Mutating a minibinder against a Prosthecochloris thermonuclease family protein

A lone phenylalanine sits among serines and arginines on a helix of the target, a thermonuclease family protein from Prosthecochloris. That helix, a neighboring strand and a loop make up the binding site. All structures and binding changes here come from computer modelling, with nothing measured.

Target sequence: MPEKYDQWQPVRVYDGDSFTLRRNNHTEEVRLYGIDCPEKHQPWSSRARSFTSSKLANGNIRVEPVEKDRYGRTVAWVYTGSENLNRELLRNGLAWHYSYYAQDTSLERLQEDARNAAKGLWSAADPEPPWEYRRKNAYRATSTGNRTPVSPVTEPSLQQ

Starting binder, 81 residues: QRSYEEMLAIVRAVLKEMGLSEAKQDELIRRVSELAKKTPTPNPEFMAQAIEIALEAVGDGEYTMENVLEVAAAFRRLAER

Each variant is built on and compared with the template, the best design so far. All mutations are in the binder.

Variant 1. What does Asp60Lys do? Prediction: It binds far worse, with no reliable placement on the target. Asp60, in the loop between binder helices 3 and 4, only grazes target His41, Ser46 and Arg49. Reversing its charge may repel that arginine.

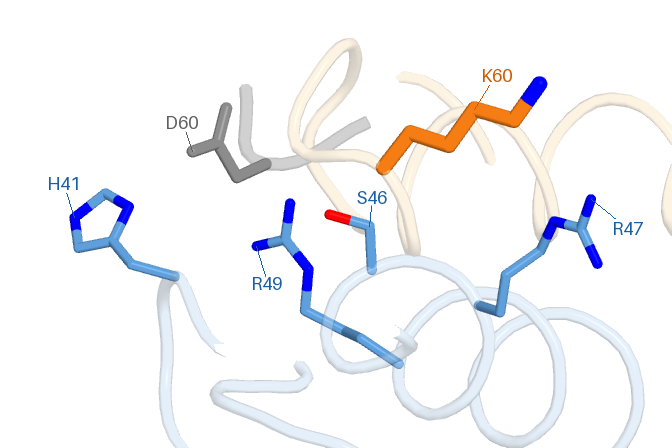
Asp60Lys overlaid on the template's pose near target His41, Ser46 and Arg49, with old side chains gray, new ones orange and target residues blue. Throughout, dashed lines are the polar contacts of just the one model drawn; only those that persist from model to model count as bonds in the text.

Variant 2. How does Glu62Gly + Tyr63Met + Leu69Ile fare? Prediction: It underperforms badly in silico and has no dependable pose. In the template, loop residue Glu62 forms a salt bridge with target Arg12, Tyr63 lies against target Arg49 and Ser53 and hydrogen-bonds to that serine, and Leu69 on helix 4 meets target Ala57. Glycine cannot keep the salt bridge, and methionine lacks the ring and hydroxyl, so either loss could contribute.

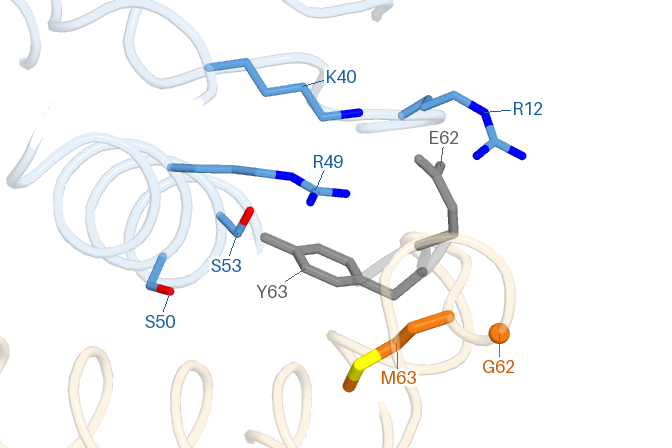
Tyr63Met and Glu62Gly near target Arg12, Arg49 and Ser53.

Variant 3. What follows from Tyr63Glu + Thr64Val + Met65Val? Prediction: Binding is much worse, and the pose is uncertain. Met65 on helix 4 normally nestles among target Pro10, Val11, Arg12, Val13, Ser53 and Ala57, its backbone hydrogen-bonding to that of Val11. Valine may be too short to fill this space. The Tyr63 ring also disappears, while Thr64 only skims the target strand.

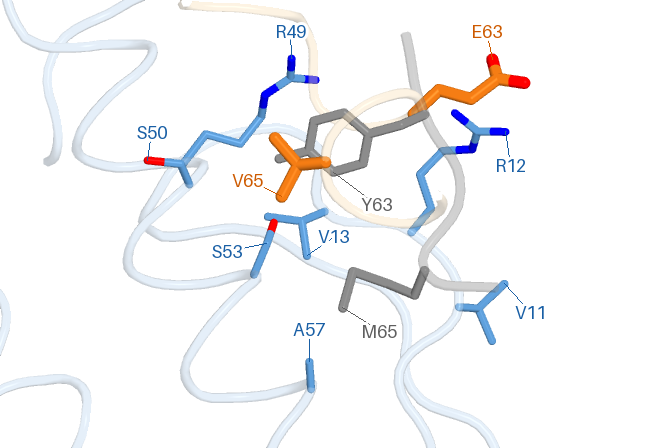
Met65Val and Tyr63Glu overlaid on the template's pose near target Val11, Val13, Arg49 and Ser53.

Variant 4. What about Gly59Arg + Met65Pro + Leu69Ile? Prediction: The variant falls far behind, without a trustworthy pose. Loop residue Gly59 hydrogen-bonds through its backbone to target Arg49, where another arginine could be repelled. Proline lacks both methionine's reach and a backbone NH, which may upset the pairing with target Val11.

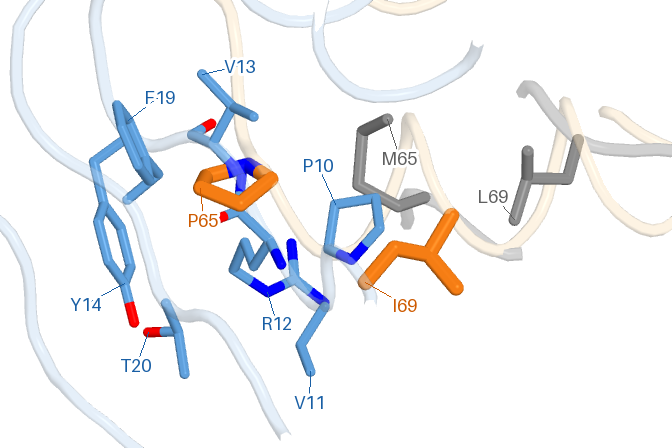
Met65Pro and Leu69Ile overlaid on the template's pose near target Pro10, Val11 and Val13.

Variant 5. How does Leu55Ile + Asp60Val + Met65Leu compare? Prediction: It binds much worse, and its placement is unresolved. Leu55 on helix 3 rests against target Ser50 and Ser54. Positions 55 and 65 stay hydrophobic but change shape, and position 60 loses its charge near target Arg49. The effects cannot be separated.

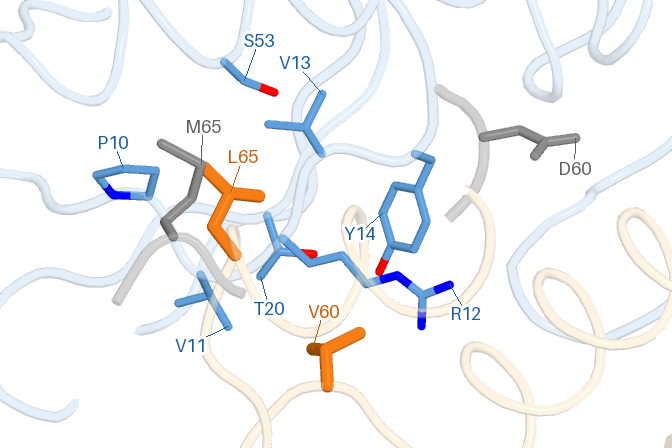
Met65Leu and Asp60Val with target Pro10, Val11, Val13 and Ser53.

Variant 6. What does Ala48Arg do? Prediction: Binding is about the same, so the template stays. Ala48 on helix 3 just brushes target Ser54. Arginine reaches far enough to lie against target Lys55, but their like charges may cancel the benefit.

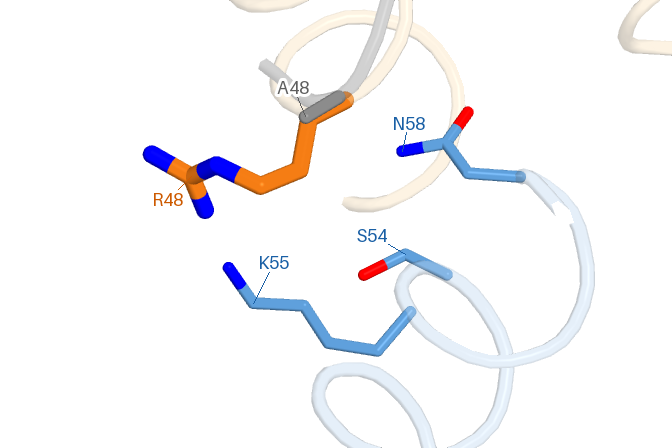
Ala48Arg beside target Ser54, Lys55 and Asn58.

Variant 7. What comes of Ile51Val + Glu52Lys + Glu56Leu, all on helix 3? Prediction: It underperforms heavily in silico, with no convincing pose. Ile51 presses against target Ser54, Glu52 grazes target Phe51 and Ser54, and Glu56 has no steady partner. Shortening the isoleucine could loosen the packing, and losing the acids may be costly opposite an arginine-bearing helix.

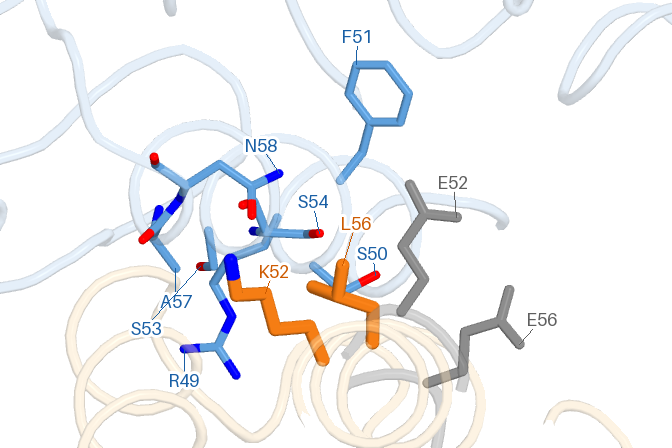
Glu52Lys and Glu56Leu overlaid on the template's pose near target Ser50, Phe51 and Ser54.

Variant 8. How does Glu52Arg + Gly61Ala + Tyr63Phe fare? Prediction: Binding is far worse, and no pose is credible. The Gly61 backbone hydrogen-bonds to target Arg49, perhaps in a loop shape that alanine strains. Phenylalanine keeps the ring but lacks a hydroxyl for target Ser53, and position 52 again turns positive. Any of these might matter.

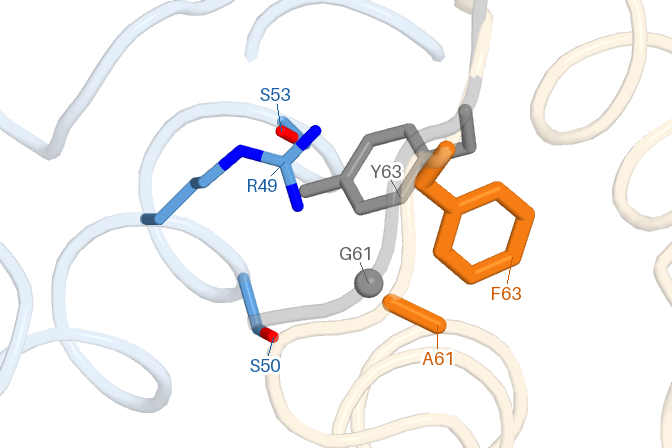
Tyr63Phe and Gly61Ala near target Arg49, Ser50 and Ser53.

Variant 9. What about Ile51Gln + Glu52Ser + Met65Glu? Prediction: It binds much worse, leaving the pose in doubt. Glutamate would put a charge among target Pro10, Val13 and Ala57, a largely nonpolar patch. The residue facing target Ser54 also becomes polar, so position 65 may be only part of the cause.

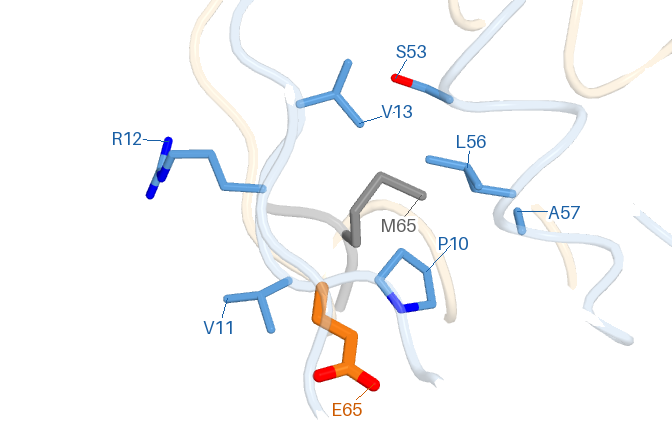
Met65Glu overlaid on the template's pose near target Pro10, Val13 and Ala57.

Variant 10. What does Leu69Phe do? Prediction: It outperforms the template in silico and replaces it. Leucine reaches only target Ala57, whereas phenylalanine also covers Pro10. The broader ring probably buries more nonpolar surface, outweighing the loss of binder Met65's packing against target Arg12.

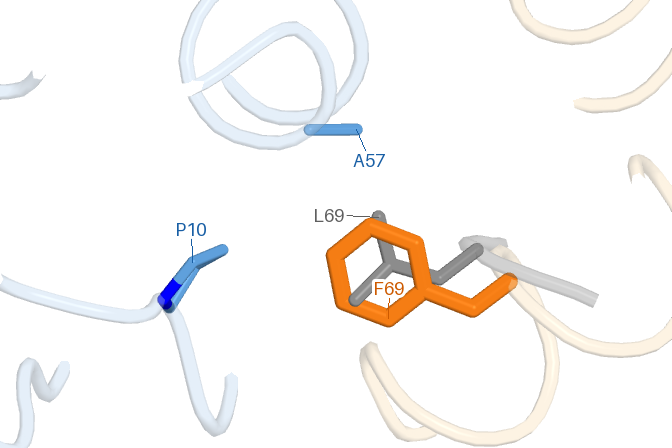
Leu69Phe with target Pro10 and Ala57.

Variant 11. How does Thr41Val + Glu56Asp + Ala74Phe compare? Prediction: It binds better and becomes the template. Where Glu56 has no steady contact, the shorter aspartate hydrogen-bonds to target Ser50. That is a plausible source of the gain, although loop position 41 and helix 4 position 74, neither in steady contact before or after, could act indirectly.

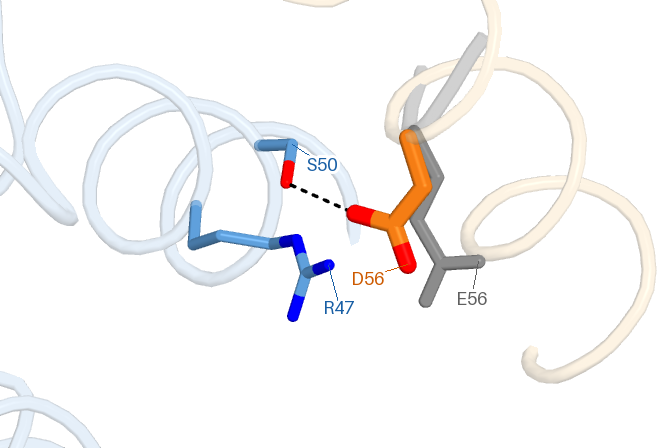
Glu56Asp with target Arg47 and Ser50.

Variant 12. What follows from Val11Ala + Val14Lys + Lys24Gln? Prediction: Binding improves, and all three mutations are carried forward. These positions on binder helices 1 and 2 have no lasting contact with the target in either form. Binder Leu55 even loses packing against target Ser53 and Ser54, so the contacts do not explain the gain.

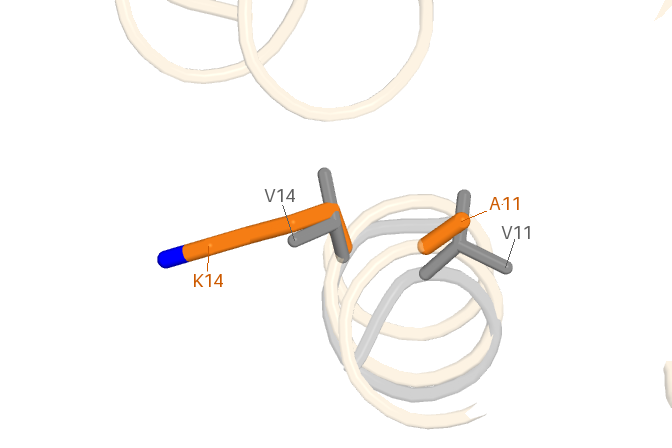
Binder mutations Val11Ala and Val14Lys, with no target residue near enough to draw.

Variant 13. What about Met7Leu + Leu8Glu + Ile10Glu? Prediction: This variant outperforms the template in silico and takes its place. Neither the old nor the new residues, all on helix 1, steadily touch the target. Added negative charge might complement the basic site from a distance, but the contacts offer no explanation.

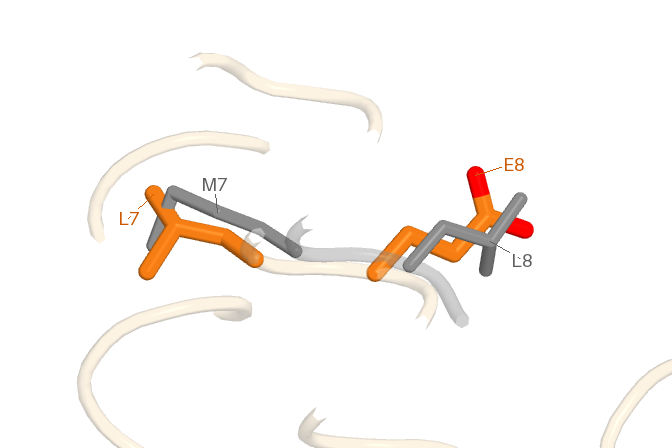
Met7Leu and Leu8Glu, with no target residue near enough to draw.

Variant 14. How does Met47Gln + Ala48Ser + Tyr63Glu fare? Prediction: It binds far worse and lacks a reliable pose. On helix 3, Met47 only brushes target Asn58, and Ala48 skims Ser54 and Asn58. Losing the tyrosine against target Arg49 and Ser53 is therefore the likeliest cause, though it is not tested alone.

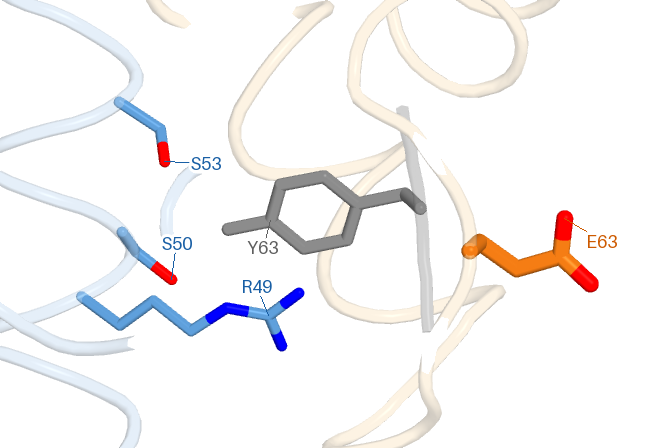
Tyr63Glu near target Arg49, Ser50 and Ser53.

Variant 15. What does Ala48Gln do? Prediction: Binding is essentially unchanged, and the template stays. Glutamine turns alanine's light touch into a hydrogen bond with target Ser54 and packing against Ser54 and Lys55. As with arginine, extra contact here brings no clear gain, perhaps because fixing a flexible side chain has a cost.

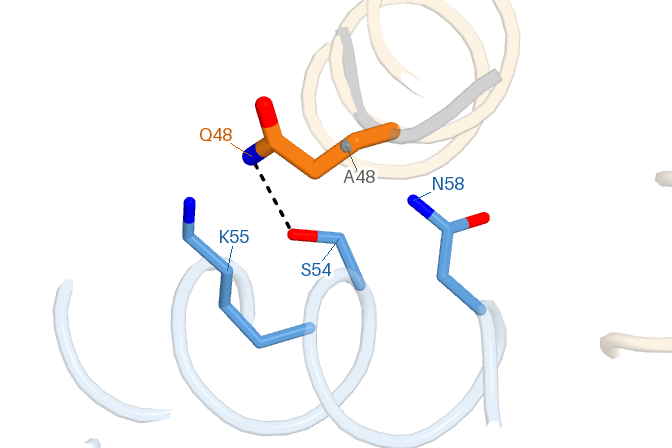
Ala48Gln beside target Ser54, Lys55 and Asn58.

The best design is variant 13, which also carries the mutations of variants 10, 11 and 12. It is predicted to bind far better than the starting binder, with a confidently modelled interface.

Final binder: QRSYEELEAEARAKLKEMGLSEAQQDELIRRVSELAKKTPVPNPEFMAQAIEIALDAVGDGEYTMENVFEVAAFFRRLAER

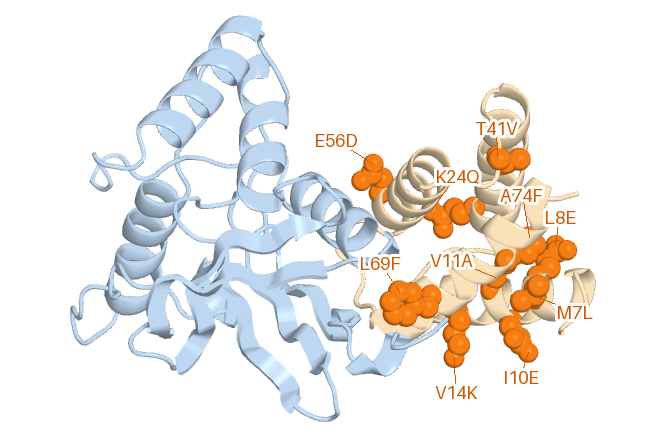
The final complex, with the target pale blue, the binder pale orange and side chains that differ from the start as orange spheres.

For this target, the predictions favor nonpolar side chains where helix 4 meets the strand: a long, unbranched Met65 among target Pro10, Val11, Val13, Ser53 and Ala57, and an aromatic Phe69 over target Pro10 and Ala57. Only Leu69Phe improves predicted binding as a single mutation.

Along the target helix, they favor Tyr63, with its ring against Arg49 and hydrogen bond to Ser53, and Gly61, whose backbone bonds to Arg49. Binder Ile51 covers target Ser54, Glu52 lies against Ser50 and Phe51, Leu55 and the short, acidic Asp56 engage Ser50, and the Pro44 backbone bonds to Asn58. Longer side chains at position 48 add little.

The predictions argue against lysine at position 60, near target Arg49. They also discourage replacing Ile51, Glu52, Tyr63 or Met65, although that evidence comes entirely from combined mutations.